An Mrr domain and a 64-residue minibinder: edits at the interface

One aromatic ring stands out at this site on the target: a lone phenylalanine on a strand, with aliphatic side chains around it and an arginine on a neighbouring helix. The target is a type IV restriction endonuclease Mrr domain-containing protein from Gammaproteobacteria; enzymes of this family cut modified DNA.

Target sequence: MVPTERALDLVMQVLSRRTFDYSDEKRCQVEIAEHFESLSLNVEREHNFGTGIGVCDFFFPQSGIVVETKAYKSWSKKQVYRQCERYCKQPSVTGLILATGKAQGLPAFIHGKPVRVYQLGRSALQ
Starting binder: QNYLSIEDIDGLPKDEGLKKRFAKLSKEEQIEMLEIKANFMKITPEQMKEISAKIDELEKELKQ

This is the structural model for those sequences.
Amino acid sequence: MVPTERALDLVMQVLSRRTFDYSDEKRCQVEIAEHFESLSLNVEREHNFGTGIGVCDFFFPQSGIVVETKAYKSWSKKQVYRQCERYCKQPSVTGLILATGKAQGLPAFIHGKPVRVYQLGRSALQ
Amino acid sequence: QNYLSIEDIDGLPKDEGLKKRFAKLSKEEQIEMLEIKANFMKITPEQMKEISAKIDELEKELKQ
Repeated sequence: MVPTERALDLVMQVLSRRTFDYSDEKRCQVEIAEHFESLSLNVEREHNFGTGIGVCDFFFPQSGIVVETKAYKSWSKKQVYRQCERYCKQPSVTGLILATGKAQGLPAFIHGKPVRVYQLGRSALQ
Repeated sequence: QNYLSIEDIDGLPKDEGLKKRFAKLSKEEQIEMLEIKANFMKITPEQMKEISAKIDELEKELKQ
């Protein structure tokens, strides 16, 4: 297995291969799921961490990478950060990507785990 | 969608068409696609060994 920061960059590259409709969070999640499925990636939708921690949108069980989507929601930047923090505390999580339609910053590491922000709608890198 | 699919690429390309498409990628791009397959797709232990060996070969070639 590659180092976690490399694994995050690989998932960032996967996300950059298409655009997603981020006007509605459910639509965005469906389109991302379809993209992952079209590539036959081993990913779990709505992964439950148990014990009341939360359910993340996507979890890659081989690498321990979480992808959490926040399209256009009324959630504050502070609430989003706390959600990412809860996931990064989990022993099974090695890293996290926040796929967001809003301008949001995250520190490079949360609880020692590398994190990335993927900006929905500005990701046409080619 | 005119992407080269990761599903069309394995560590040992099976047919001449896929072999040509994969060979046109830079060595860095070949490593990336193989790493995606190895780390994010369900593969057998045999496939993992083959992909790992190919990645090692490509990395050595890049350092020459």

All structures and outcomes here are computed, not measured, so whether any design really binds is unknown.

The ring is the target's F60. In the starting model the binder's F40, at the end of helix 3, packs against it and against A7, L10, V11 and I65. Also on helix 3, I36 covers L10 and V14, E35 forms a salt bridge with R6, and N39 reaches M1 and V2. The loop residues M41 and K42 run along S40, L41 and N42, while helix 1 brings I6 to R17 and L39, and E7 to S40. Each design below edits the baseline, the best design so far, and replaces it only by ranking higher.

Design 1: on helix 3, what do E32→Q and F40→Y do together?

Prediction: the design ranks lower. E32 only grazes R6, L10 and Q13, but F40 fills the greasy pocket around F60. The edited model gives no reliable placement, so new contacts cannot be read. A likely reason is that tyrosine brings a polar hydroxyl into a nonpolar pocket.

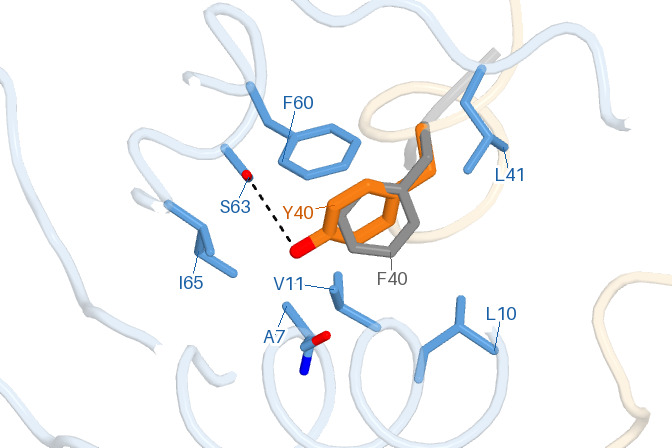
F40→Y with target residues A7, L10, V11, L41, F60, S63 and I65; old side chain gray, new one orange, target blue. The close-ups each come from a single predicted structure, whose polar contacts are dashed; the discussion ignores those that don't recur across predictions.

Design 2: how does the baseline respond to E35→M on helix 3 and M41→V in the loop after it?

Prediction: affinity is lower. E35 packs on V2 and L10 and pairs with R6; M41 packs on the target's S40 and L41, and its backbone hydrogen-bonds to Q62. The new pose is too uncertain to compare. Methionine has no charge to offer R6, which may be part of the cost.

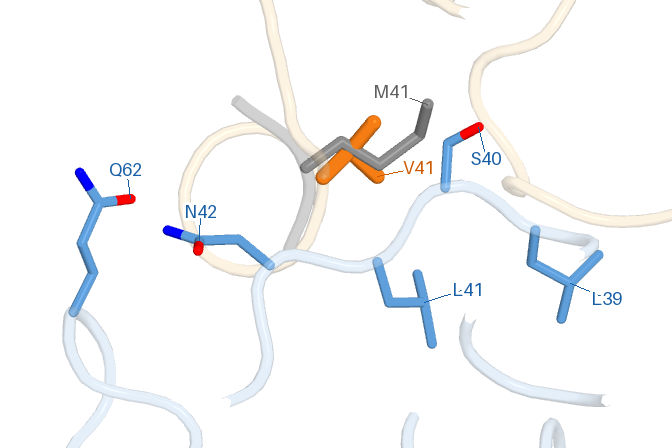
M41→V with target residues L39, S40, L41, N42 and Q62.

Design 3: what follows from Y3→F on helix 1 and N39→G on helix 3?

Prediction: it ranks below the baseline. Y3 makes only slight contact with R17, whereas N39 packs on M1 and its side chain hydrogen-bonds to the backbone of V2. No trustworthy pose emerges for the pair. Glycine has no side chain to replace those N39 contacts, a plausible reason for the loss.

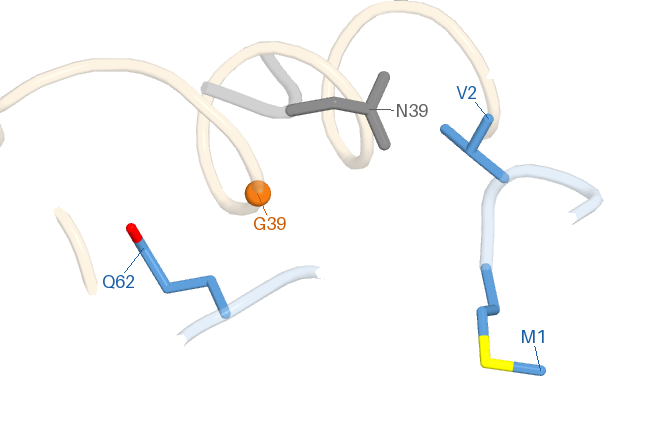
N39→G with target residues M1, V2 and Q62.

Design 4: and Y3→N on helix 1 with I36→K on helix 3?

Prediction: lower affinity again. I36 lies against L10 and V14, both aliphatic. The model cannot place the edited side chains with confidence, but putting lysine's charge against that greasy surface probably hurts.

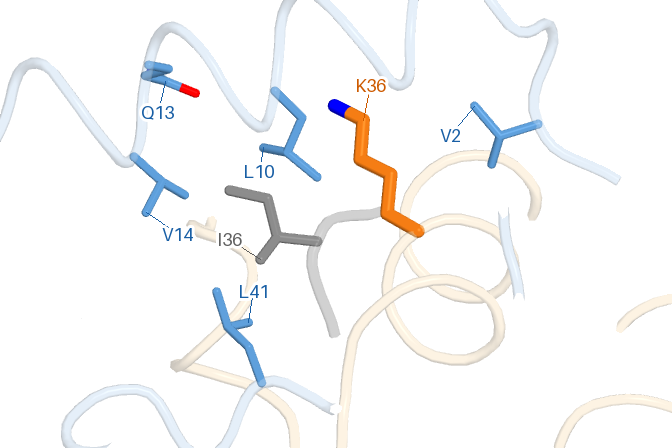
I36→K with target residues V2, L10, Q13, V14 and L41.

Design 5: can the binder do without two side chains, through N39→G on helix 3 and K42→A in the loop?

Prediction: this design ranks lower. N39 holds M1 and V2, and K42 packs on the target's N42. Both edits remove side-chain reach, which may explain the drop, though the uncertain pose does not show which matters more.

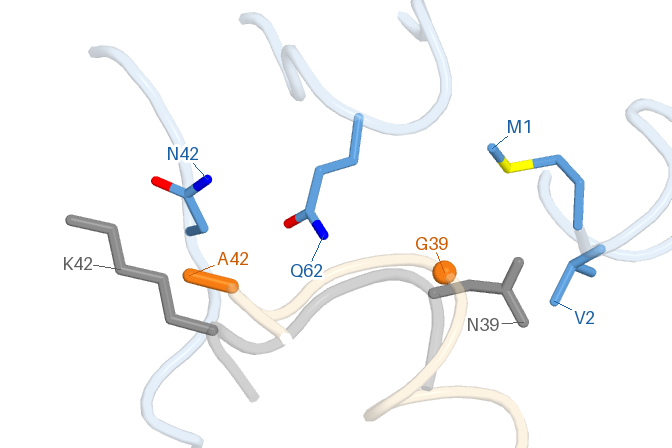
N39→G and K42→A with target residues M1, V2, N42 and Q62.

Design 6: what is the effect of E7→K on helix 1 and M41→P in the loop?

Prediction: affinity is lower. E7 hydrogen-bonds to S40, and M41 uses its backbone to hydrogen-bond to Q62. The edited pose is unclear. Proline stiffens the chain and lacks a backbone N–H, so it may suit this backbone-bonded position poorly; the pair cannot settle E7→K alone.

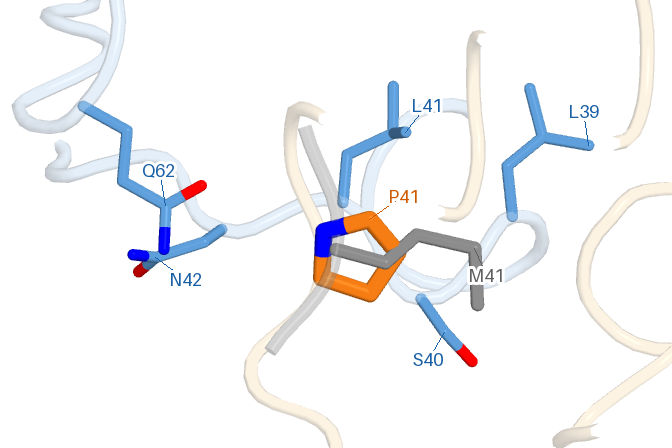
M41→P with target residues L39, S40, L41, N42 and Q62.

Design 7: is a larger ring welcome, with F40→W on helix 3 and M48→I on helix 4?

Prediction: the design ranks lower. F40 already touches A7, L10, V11, F60 and I65, while M48 merely brushes M1. With no dependable new pose, the cause stays open, but tryptophan's extra bulk may not fit the pocket.

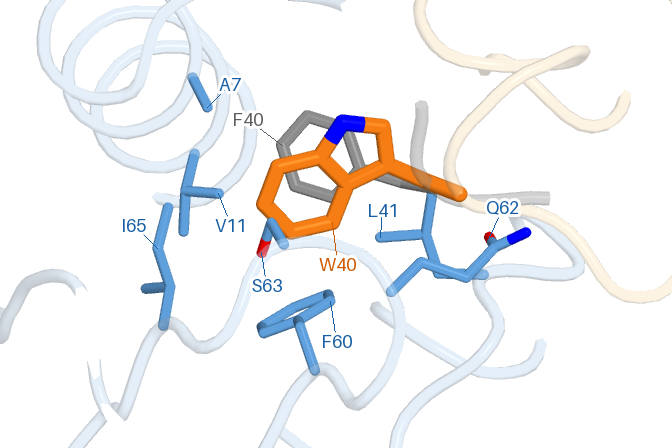
F40→W with target residues A7, V11, L41, F60, Q62, S63 and I65.

Design 8: what do Y3→G on helix 1 and I31→Q on helix 3 change?

Prediction: affinity falls below the baseline's. The contacts explain little, since Y3 touches R17 only lightly and I31 has no steady contact with the target. Glycine's flexibility could loosen helix 1, but the unresolved pose cannot confirm it.

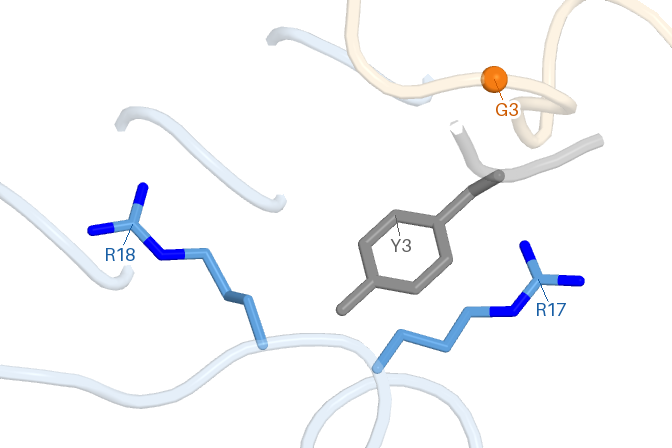
Y3→G laid onto the earlier design's pose, with target residues R17 and R18.

Design 9: does a shorter acid serve, with E35→D on helix 3, alongside Y3→V on helix 1?

Prediction: it ranks lower. E35 both packs on V2 and L10 and pairs with R6. Aspartate keeps the charge but is one carbon shorter, so it may not manage both jobs. The model offers no firm pose to test this, and Y3→V may contribute.

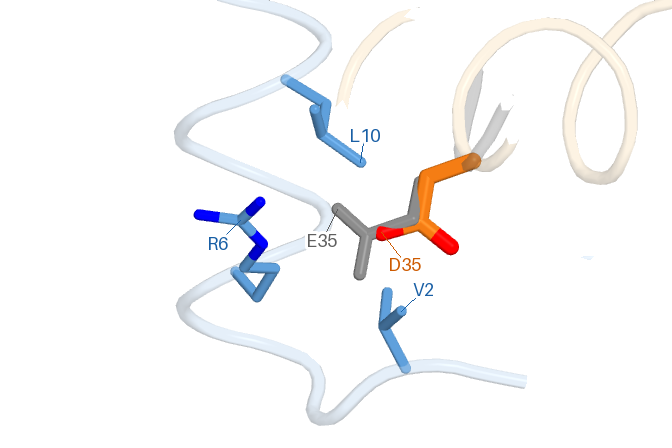
E35→D laid onto the earlier design's pose, with target residues V2, R6 and L10.

Design 10: what happens when N39→G on helix 3 is joined by M41→F in the loop?

Prediction: affinity is about level, so the baseline stays. The pose shifts. G39 loses M1 and V2 but gains a backbone hydrogen bond to Q62; F41 keeps L41 and loses S40 and the Q62 bond. The R6 salt bridge passes from E35 to E32, I6 gains V14 and I36 gives it up. These exchanges may roughly cancel.

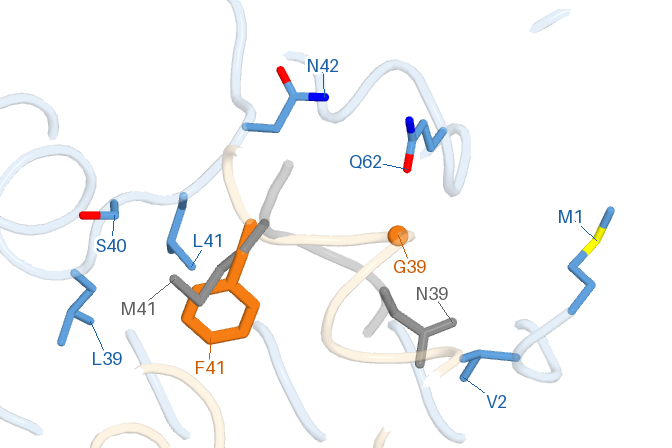
M41→F and N39→G with target residues M1, V2, L39, S40, L41, N42 and Q62.

Design 11: how do E7→K on helix 1 and N39→T on helix 3 fare?

Prediction: the design ranks higher, and both edits enter the baseline. Yet K7 only grazes S40, where E7 had a hydrogen bond, and T39 packs on V2 but gives up M1 and the bond to V2's backbone. The listed contacts do not explain the gain, nor which edit earns it.

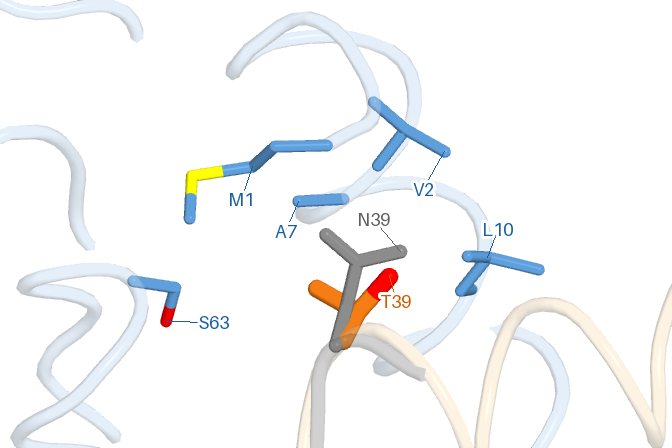
N39→T with target residues M1, V2, A7, L10 and S63.

Design 12: on this new baseline, what do N2→L on helix 1 and F40→Y on helix 3 do?

Prediction: lower affinity. N2 has no steady target contact, while F40 still fills the pocket around F60. The pose is not resolved, but the hydroxyl in a nonpolar pocket is again a reasonable suspect.

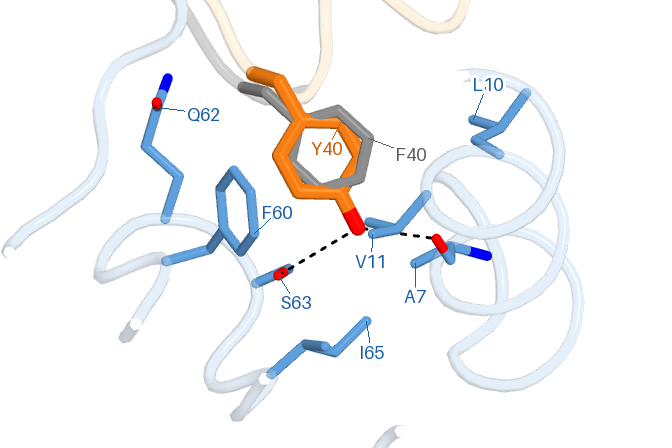
F40→Y with target residues A7, L10, V11, F60, Q62, S63 and I65.

Design 13: what if asparagine returns through T39→N on helix 3, with M41→F in the loop?

Prediction: it ranks lower. T39 packs on V2, and M41 on S40 and L41. No clear pose shows what replaces them. Threonine's methyl group may suit V2 better than asparagine's polar amide, though M41→F could share the blame.

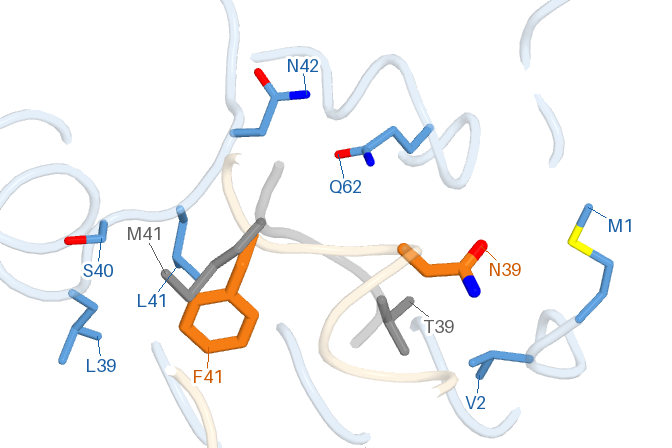
M41→F and T39→N with target residues M1, V2, L39, S40, L41, N42 and Q62.

Design 14: what comes of S5→Y on helix 1 and I36→T on helix 3?

Prediction: affinity is far lower. S5 just reaches S38, whereas I36 packs on L10 and V14. The model finds no convincing pose. Threonine is smaller and more polar than isoleucine, so it probably covers those two residues less well; the part played by S5→Y is unknown.

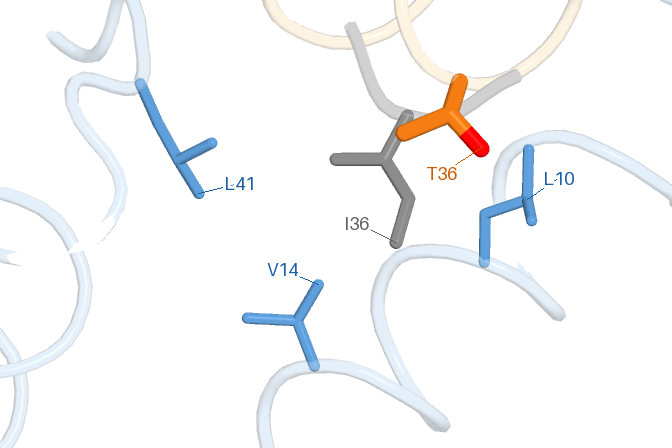
I36→T with target residues L10, V14 and L41.

Design 15: how does the baseline take E32→D on helix 3 and M41→Q in the loop?

Prediction: the design ranks higher, and D32 and Q41 are carried forward. E32 paired with R17 and packed on L10; D32 pairs with R6, keeps L10 and adds packing and a hydrogen bond at Q13. Q41 keeps M41's contacts, and its side chain adds a hydrogen bond to the backbone of L39. The added polar contacts may account for the gain, but the two edits are not separated.

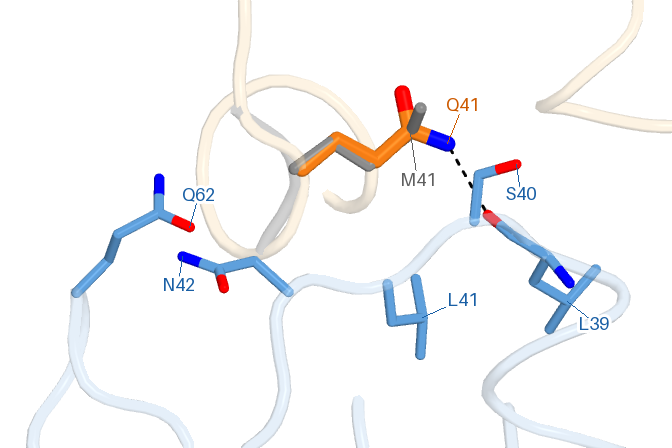
M41→Q with target residues L39, S40, L41, N42 and Q62.

Design 16: what do T39→S on helix 3 and Q41→M in the loop do?

Prediction: this one ranks far lower. S39 hardly meets V2, where T39 packed. M41 loses the bond to L39's backbone and the packing on S40, though its own backbone still bonds to Q62. D32 also stops packing on Q13. Losing both threonine's methyl and glutamine's polar group plausibly weakens the edge.

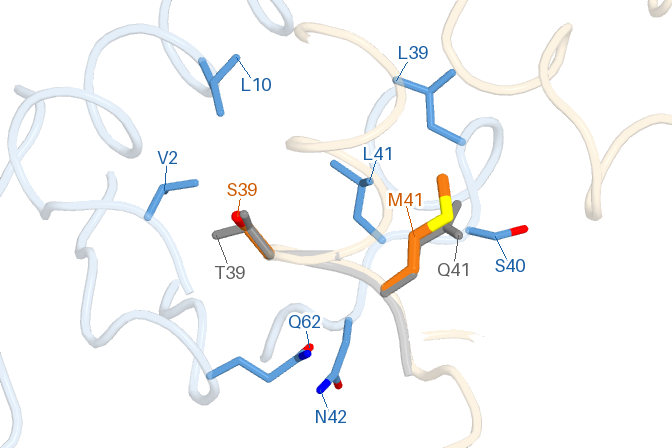
Q41→M and T39→S with target residues V2, L10, L39, S40, L41, N42 and Q62.

Design 17: what do S5→I on helix 1 and D10→N in the loop after it change?

Prediction: affinity is higher, and both edits join the baseline. Neither new side chain has a steady target contact, and S5's light touch on S38 is gone. Y3 now packs on V14, but the contacts do not show how the edits bring that about.

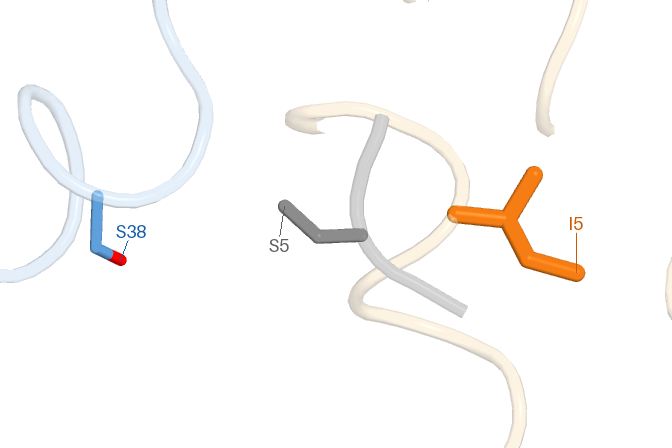
S5→I with target residue S38.

The overall best is therefore the last design, carrying S5→I, E7→K, D10→N, E32→D, N39→T and M41→Q. It ranks far higher than the start, with a confidently modelled interface.

Final binder: QNYLIIKDINGLPKDEGLKKRFAKLSKEEQIDMLEIKATFQKITPEQMKEISAKIDELEKELKQ

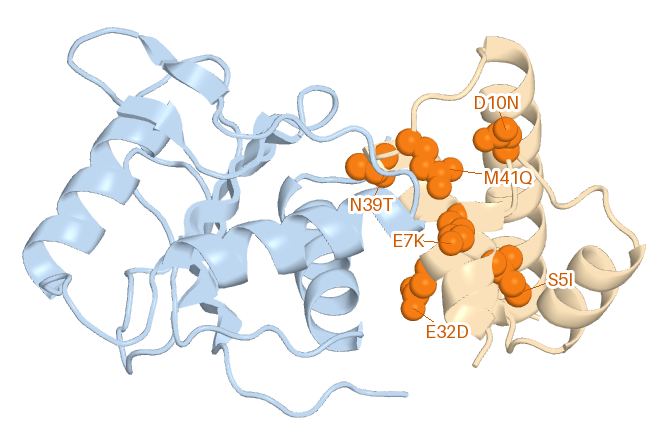
The whole final complex, target pale blue and binder pale orange, with side chains that differ from the start as orange spheres.

What does this target want from a binder? The predictions favor a phenylalanine at 40, set among A7, L10, V11, F60 and I65; tyrosine and tryptophan both appear in lower-ranked pairs. They favor an aliphatic side chain at 36 against L10 and V14, where designs with lysine or threonine lose. Acids suit the neighbourhood of R6: in the final model E35 and D32 both pair with it, and D32 also bonds to Q13.

At 41, glutamine looks best, bonding to L39's backbone while its own backbone bonds to Q62. Valine and proline appear only in losing pairs, and phenylalanine is level at best. At 39, threonine is favored over asparagine, serine and glycine, although it is not among the final model's main contacts. Tyrosine at 3 is worth keeping: it ends up bonded to V14's backbone and packed on V14, R17 and L39, and every design that replaces it ranks lower.

The predictions advise against polar or charged groups in the greasy pockets, and against trimming side chains that hold the target's edge. Because the edits came in pairs, these remain leanings about single positions, not proofs.